The target was the penicillinase repressor from Bombilactobacillus.

Target sequence: MKRLTRRETDIMHVLWNATEALSARDIAQANPEISQNTIQSLIKKLLDENFIKVDGFKSTGTIYTRKFVPNISEQEYFFTTVSKKSFQKYLTAFITDNNNARELQDLKTKVNKRLKELQ

Starting antibody Fv, numbered sequentially along each chain: VH: DVQLVESGGGLVQPGGSRKLSCAASGFTFSKYFMHWVRQAPEMGLEWVAYIFYGGGLAYYGDTVKGRFTISRDNPKNTLFLQMTSLRSEDTAMYYCARNLQFLFFTTRAMAYWGQGTSVTVSS VL: NIMLTQSPSSLAVSAGERVTMSCKSTQSLLESFSNINYLAWYQQKPGQSPKLLIYWGDIRDSGVPDRFTGSGSGTDFTLTINSVQPEDLAVYYCHQSYRGFTFGGGTKLEIK

Backbone model:
């Protein structure tokens, strides 16, 4: 799977966290540092590479505008673009530097559940 | 520790306006989507509004669309709910809430809640 | 718009009994690529703010006792409490975040 550029990732992050299909205008409003023309260009690239798809239309006065949804989940993108070794190093650092006992306890519970399944 | 503290509730007459605040601490506020949820006396939970971390994109429940506006001031770590055209059915405890993030992923579940602020709409 | 229907609206059981409650959605909450159901369960004890119990249909939040189990997929979801304790007196809400955000009407659990 191709790695997204920083700007492409910013667009995908908005789409992955939206609970509705978004128009190009919606995506631009969520990424105000990116020009409208650049948003349109990035959307076309993401469509061509099958990271997003059209899902419905929105009326914007005298025209109808396409709405977009992700065509791949954030989880799928992450696990197909990051090596297992890199992920293990990141996870170790996350645990070592984590001062949030609730998050650490949640991770412990999930690990213990999986260990029981392998018995 | 994540803390959310709502304020600005009180008694308001029908047709009136009120602005609620939620002060956030213990996390990087600008990286999180935020919610307002309300509960009328002896009733269930009702989702009110949701706002993206940048503040430019927001969604509303059908019962409040056009009357309520969610906003945020990221430098001040504060979430707002501007309420207008208030009705008796808007009488409720109003909670702000933050999502639970698992590793890199937003779960879209609300694991962190404030204590709420009460709004009573009565003549 | 996605609606959630919870049943029963209330029930009363003795401590130690197994409790099952239902949440049904008018549309599937399953995202097929990730195999994630965007369904959560919340507990609200009298006079308290809601507390997250279960997210993604079947994952317990940190600190939630093992007696709480979420199950189901798509449109039909179940919260089970395998051995009810006196402190489980609460209203239980399901919540969807697949399209928009919607709470169910709640199930009130009382302990005899």
């Amino acid at each position: 799977m191709k790695r997204l550029t920083r700007r492409e990732t910013d667009i995908m992050h908005v789409l992955w966290n939206a609970t509705e299909a978004l128009s190009a205008r919606d995506i631009a409003q969520a990424n105000p540092e990116i020009s409208q023309n650049t948003i349109q260009s990035l959307i076309k690239k993401l469509l061509d590479e099958n990271f997003i798809k059209v899902d419905g239309f929105k009326s914007t006065g005298t025209i109808y505008t396409r709405k977009f949804v992700p065509n791949i989940s954030e989880q799928e993108y992450f696990f197909t673009t990051v090596s297992k070794k890199s992920f293990q190093k990141y996870l170790t650092a996350f645990i070592t530097d984590n001062n949030n006992a609730r998050e650490l306890q949640d991770l412990k519970t999930k690990v213990n559940k999986r260990l029981k399944e392998l018995q | 520790d994540v803390q959310l503290v709502e304020s600005g509730g009180g008694l308001v007459q029908p047709g009136g306006s009120r602005k609620l605040s939620c002060a956030a601490s213990g996390f990087t506020f600008s990286k999180y989507f935020m919610h307002w949820v309300r509960q009328a006396p002896e009733m269930g939970l009702e989702w009110v509004a949701y706002i993206f971390y940048g503040g430019g994109l927001a969604y509303y429940g059908d019962t409040v669309k056009g009357r309520f506006t969610i906003s945020r001031d990221n430098p001040k770590n504060t979430l707002f709910l501007q309420m207008t055209s208030l009705r008796s059915e808007d009488t409720a405890m109003y909670y702000c809430a933050r999502n639970l993030q698992f590793l890199f992923f937003t779960t879209r579940a609300m694991a962190y809640w404030g204590q709420g602020t009460s709004v009573t709409v009565s003549s | 718009n996605i609606m959630l229907t919870q049943s029963p609206s209330s029930l009363a059981v003795s401590a130690g009994e197994r409790v099952t409650m239902s949440c049904k959605s008018t549309q599937s909450l399953l995202e097929s690529f990730s195999n994630i159901n965007y369904l959560a369960w919340y507990q609200q004890k009298p006079g308290q703010s809601p507390k997250l119990l279960i997210y993604w249909g079947d994952i317990r939040d940190s600190g939630v006792p093992d007696r709480f189990t979420g199950s189901g997929s798509g449109t039909d979801f179940t919260l089970t409490i395998n051995s009810v304790q006196p402190e489980d007196l609460a209203v239980y809400y399901c919540h969807q975040s697949y399209r928009g955000f919607t709470f169910g009407g709640g199930t009130k659990l009382e302990i005899k």

All structures and binding effects described here were computed, and none was measured.

The first design combined VH R108Y with VL E31P/S97H. VH R108, in CDR-H3, had hydrogen-bonded to the backbone of target W16 and rested against target T19, while VL E31 and S97 had only grazed target S73 and T19, respectively. The predicted interaction lost strength against the starting Fv, which remained the parent (the best design so far). No reliable pose emerged. Losing the arginine's hydrogen bond was a plausible cause, though the three substitutions could not be separated.

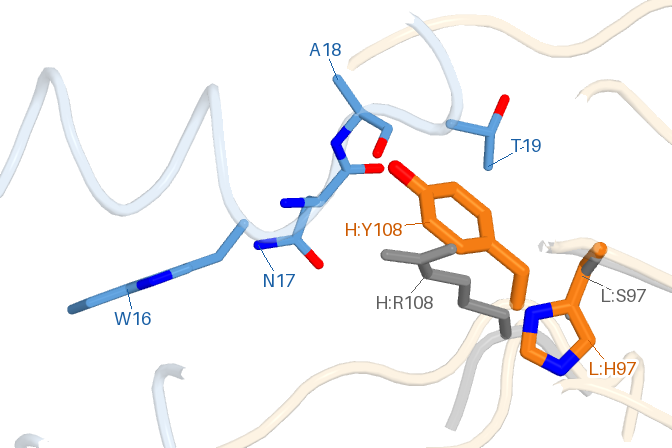
VH R108Y and VL S97H are overlaid on the parent's pose near target W16, N17, A18 and T19, with old side chains gray, new ones orange and target residues blue. Here and below, any dashes link polar atoms that lie close in one sampled model; only those that persist from model to model count as bonds in the text.

Next came VH Y32F/F33V/L103F. VH Y32 had made no lasting contact, VH F33 had touched target N17, and VH L103, in CDR-H3, had lain against target F87 and F94. The change greatly helped predicted binding, and this design became the parent.

VH F32 still made no lasting contact, V33 kept target N17, and F103 now met target Y90. The pose shifted: VH Y50 gained a hydrogen bond to the target T19 backbone, VH Y53 reached target V14 and N17, and contacts with target R102 and K110 were lost. Aromatic pairing and the new seating may both have contributed, but no single substitution could be credited.

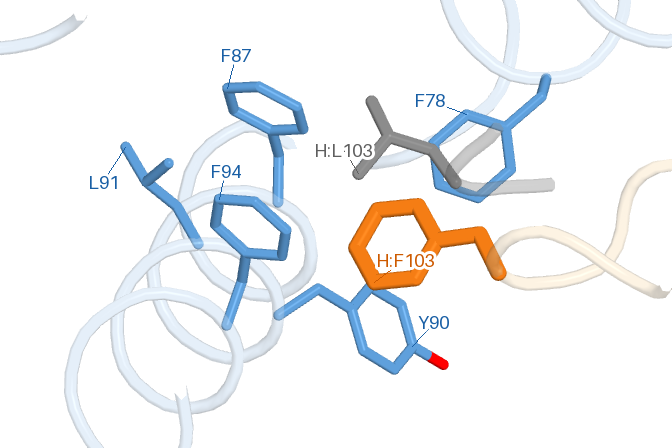
VH L103F is shown with target F78, F87, Y90, L91 and F94.

VL F33L altered a CDR-L1 residue that had lain along target P70, N71, I72 and S73. Modelled binding rose, and the substitution was carried forward. Leucine touched the same stretch. Elsewhere, VH Y59 traded contact with target L22 for a hydrogen bond to target E20, and VL I36 reached target Q75, while VH V33 lost target N17 and VH Y50 lost its hydrogen bond. The smaller hydrophobic side chain probably covered this patch while letting other loops settle differently.

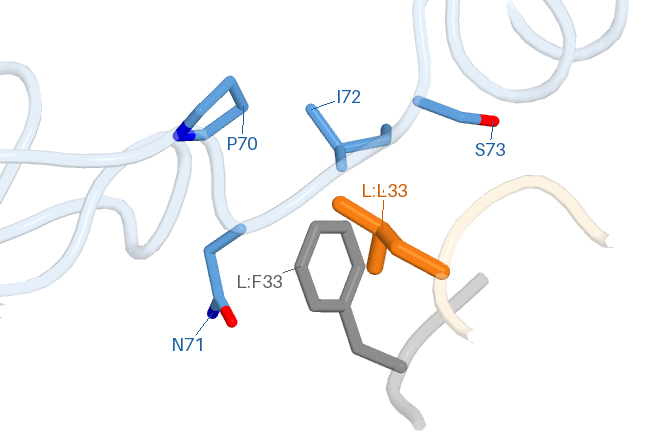
VL F33L is shown beside target P70, N71, I72 and S73.

VL S34D put a negative charge at the neighbouring position, where serine had brushed target S73 and Q75. The predicted interaction kept about the strength of the parent, which was retained. Aspartate made the same faint contacts, suggesting a tolerant position at the rim. Aromatic contacts gained by CDR-H3 may have offset backbone hydrogen bonds lost by CDR-H2.

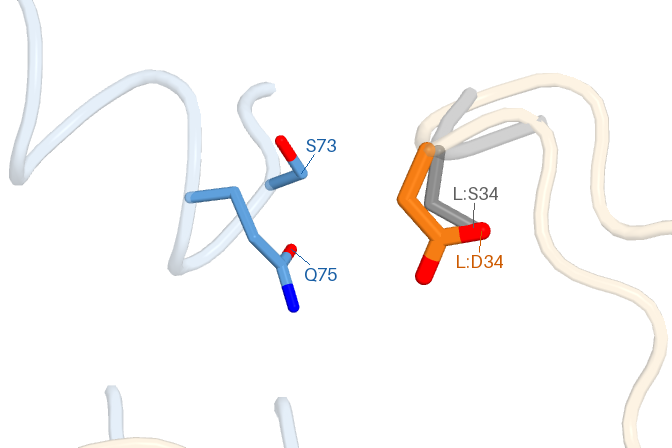
VL S34D is shown near target S73 and Q75, with the parent overlaid on the new pose.

VH F52H replaced a CDR-H2 ring that had nestled among target V14, N17, A18 and A30. The change hurt predicted binding and was dropped. Histidine kept only target V14 and A30, and the adjacent VH Y53 and G54 also lost contacts. A smaller, more polar ring probably suited this largely nonpolar patch less well.

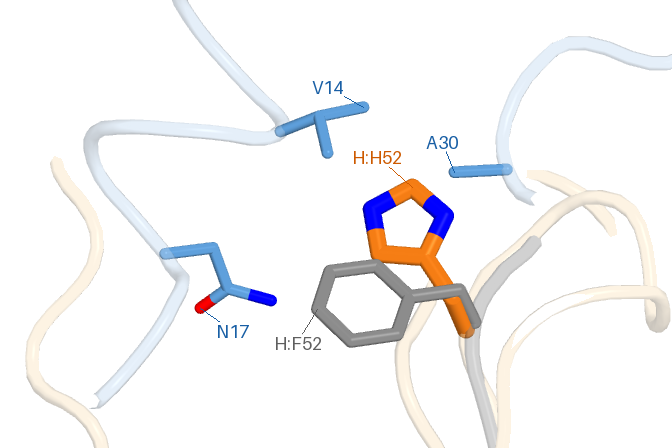
VH F52H is shown with target V14, N17 and A30, with the parent overlaid on the new pose.

The next design was VH Y50F/Y59V/F105M. VH Y50 had skimmed target N17, A18 and T19, VH Y59 had hydrogen-bonded to target E20, and VH F105 had pressed against target E74, Q75 and F78. Binding dropped in the model, so the parent stayed. Neither VH F50 nor V59 held a contact, and VH M105 no longer reached target F78. The lost hydrogen bond and the lost contact between rings were both plausible costs.

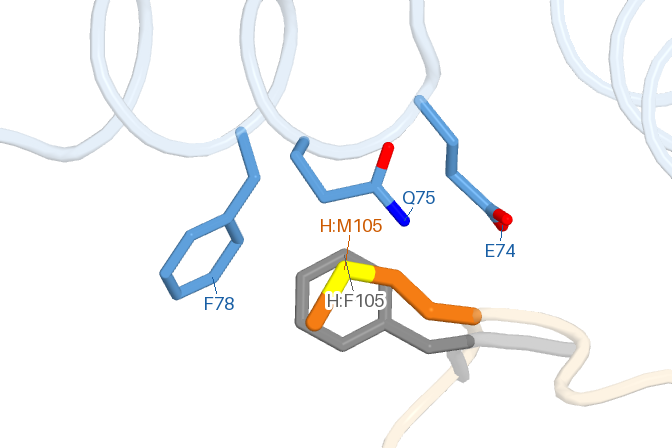
VH F105M is shown against target E74, Q75 and F78.

VH Y53S removed a CDR-H2 tyrosine that had touched target V14 and N31, hydrogen-bonded to target N17 and paired backbone to backbone with target A30. The computed interaction was about as strong as the parent's, and the substitution was not kept. Serine made no stable contact, and VH G54 lost its backbone bond to target A30. The tyrosine's contacts apparently added little net benefit, a reminder that a well-connected residue can be dispensable.

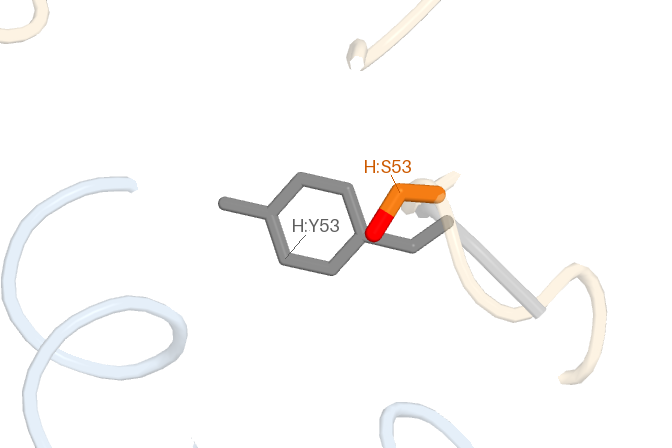
VH Y53S is shown with the parent overlaid on the new pose and no target residue near enough to draw.

VH Y50P/G56N/L57I lay entirely within CDR-H2. VH Y50 had lightly touched target N17 to T19, the VH G56 backbone had bonded to that of target Q29, and VH L57 had sat against target L22, D26, Q29 and A30. The change severely hurt predicted binding and was discarded. With no dependable pose, contacts could not explain the result. Proline may have distorted the base of the loop, or replacing glycine may have strained its turn.

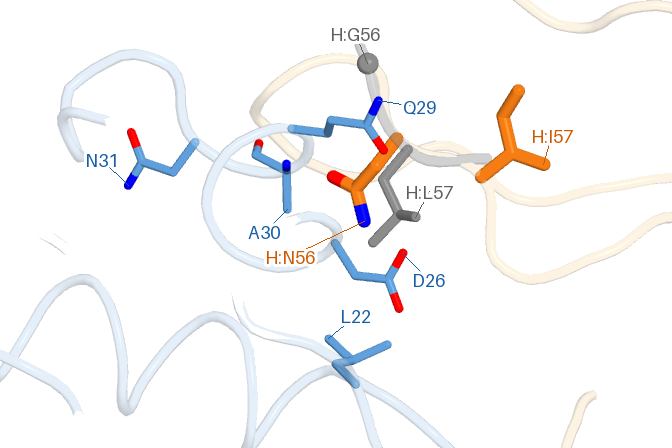
VH G56N/L57I is overlaid on the parent's pose near target L22, D26, Q29, A30 and N31.

VH Y50R/L57I/F103Y changed two of those CDR-H2 residues again, along with the CDR-H3 ring that had met target Y90. Modelled binding fell sharply, leaving the parent in place. Again the complex could not be placed reliably. Burying a charge or a hydroxyl may have been costly, as may isoleucine's branching close to the backbone. Both this design and the previous one replaced VH Y50 and L57, but neither isolated them.

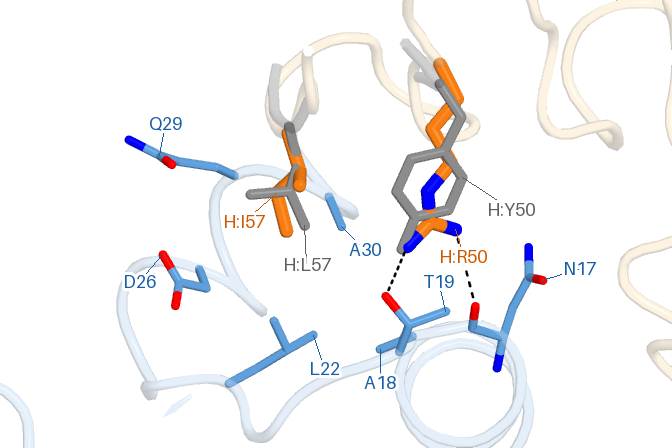
VH Y50R/L57I is shown with target N17, A18, T19, L22, D26, Q29 and A30.

VH Y53P was then paired with VL D58S. The tyrosine had contacted target V14, N17, A30 and N31, whereas the CDR-L2 aspartate had no regular partner on the target. The predicted interaction gained strength over the parent, and both substitutions were carried forward.

Neither new residue held a contact. The pose shifted, the backbone bonds from VH G54 and G56 disappeared, and VL I36 left target Q75, so the contacts did not explain the gain. Proline may have stiffened CDR-H2, or removing the VL charge may have helped indirectly.

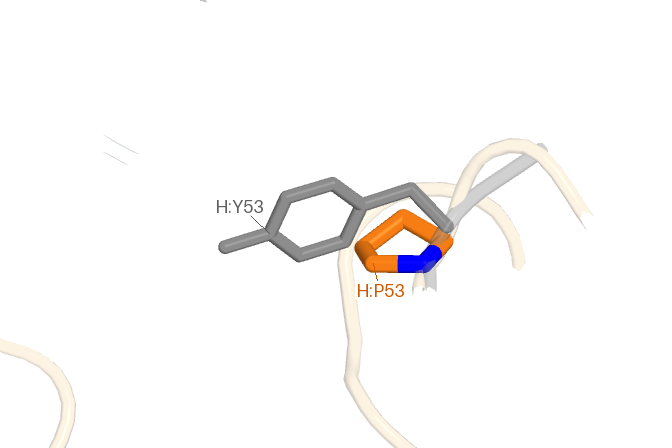
VH Y53P is shown with the earlier binder overlaid on the new pose and no target residue near enough to draw.

Another design joined VH Y59H/Y112Q to VL R99Y. VH Y59 had leaned on and hydrogen-bonded to target E20, VH Y112 had made no lasting contact, and VL R99 had grazed target T19. The change hurt computed binding and was set aside. VH H59 preserved both interactions with target E20, VL Y99 also reached that glutamate, and VH Q112 remained without a partner. These contacts offered no clear reason for the loss.

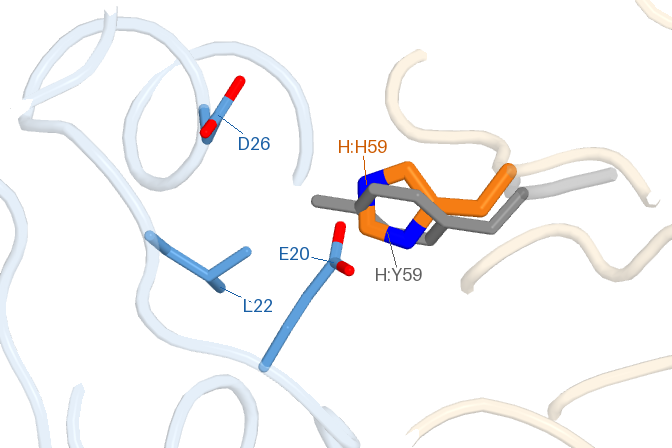
VH Y59H is shown near target E20, L22 and D26.

VH F105I/R108F came with VL S62Y. VH F105 had covered target E74, Q75 and F78, and VH R108 had hydrogen-bonded to the backbone of target W16 and A18 while resting on target T19. VL S62 had no stable contact. Binding dropped steeply in the model, and the parent stood. No trustworthy pose was obtained. Phenylalanine cannot donate arginine's hydrogen bonds, a possible cause consistent with the first design, although the loss of the VH F105 ring could also have mattered.

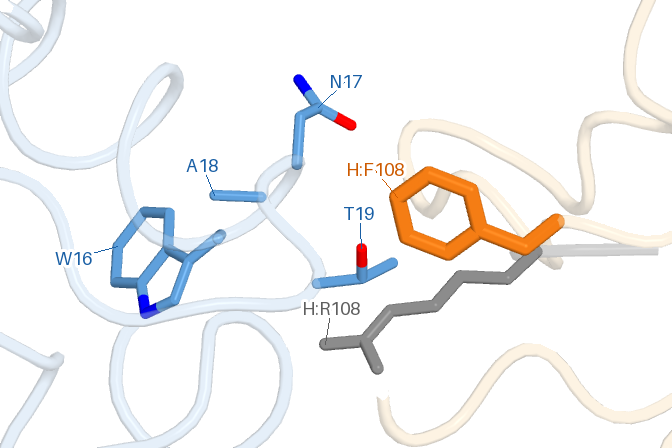
VH R108F is shown with target W16, N17, A18 and T19.

VL S34D returned on the newer parent, where serine still only brushed target S73 and Q75. The predicted interaction roughly matched the parent's strength, and serine was retained. Aspartate again touched both residues only lightly, which suggested that this position contributed little in either background.

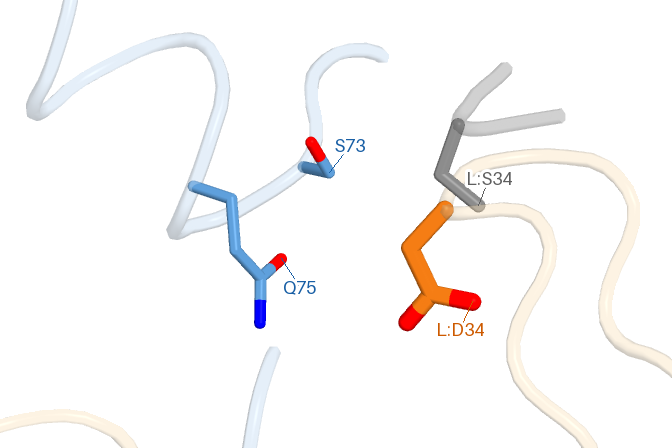
VL S34D is shown beside target S73 and Q75.

VL L33P/R60E replaced the leucine lying along target P70 to S73 and a CDR-L2 arginine with no lasting contact. The change hurt predicted binding and was not adopted. VL P33 kept only target I72, VL E60 skimmed target D106 and K110, and VH Y59 regained target L22. Proline probably covered too little of the patch or bent CDR-L1, though the charge reversal may have shared the cost.

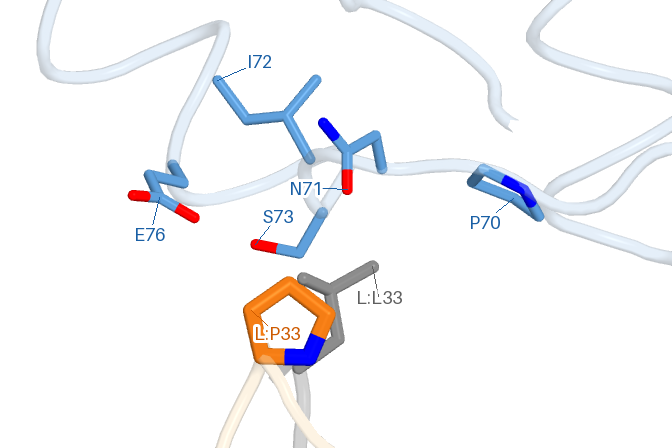
VL L33P is shown with target P70, N71, I72, S73 and E76.

The best design overall carried VH Y32F/F33V/Y53P/L103F and VL F33L/D58S. It was predicted to bind far better than the starting Fv, with moderate confidence in the modelled interface.

Final sequence: VH: DVQLVESGGGLVQPGGSRKLSCAASGFTFSKFVMHWVRQAPEMGLEWVAYIFPGGGLAYYGDTVKGRFTISRDNPKNTLFLQMTSLRSEDTAMYYCARNLQFFFFTTRAMAYWGQGTSVTVSS VL: NIMLTQSPSSLAVSAGERVTMSCKSTQSLLESLSNINYLAWYQQKPGQSPKLLIYWGSIRDSGVPDRFTGSGSGTDFTLTINSVQPEDLAVYYCHQSYRGFTFGGGTKLEIK

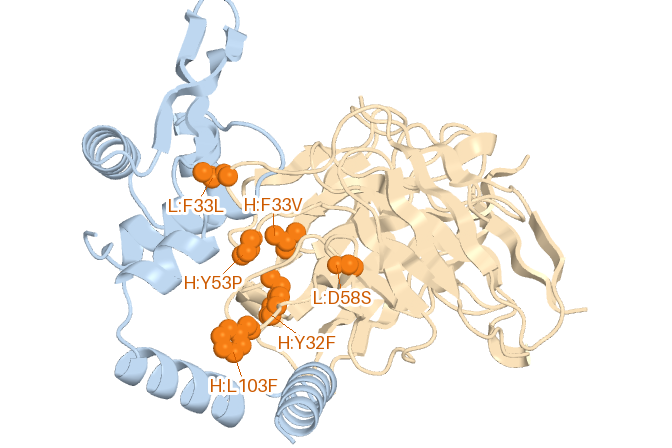
The whole final complex is shown with the target pale blue, the binder pale orange and side chains that differ from the start as orange spheres.

For this target, the predictions favored hydrophobic contacts supported by a few hydrogen bonds. The clearest preferences, each tested alone, were phenylalanine over histidine at VH 52, against target V14, N17 and A18, and leucine over phenylalanine at VL 33, along target P70 to S73. Combined substitutions suggested, less firmly, keeping arginine at VH 108 for the target W16 and A18 backbone, an aromatic ring at VH 105 for target F78, leucine at VH 57 for target D26, Q29 and A30, and tyrosine at VH 59 for target E20. The other main contacts were never varied: VH F104 on target F78 and Y90, VH T106 on target N17, and VL G100 and F101 on target T19.

VH 53 and VL 34 tolerated change. The predictions disfavored a more polar ring at VH 52, and designs that replaced VH Y50, L57, Y59, F105 or R108. Proline's effect appeared to depend on position: it featured in a favored design at VH 53, but in disfavored ones at VH 50 and VL 33.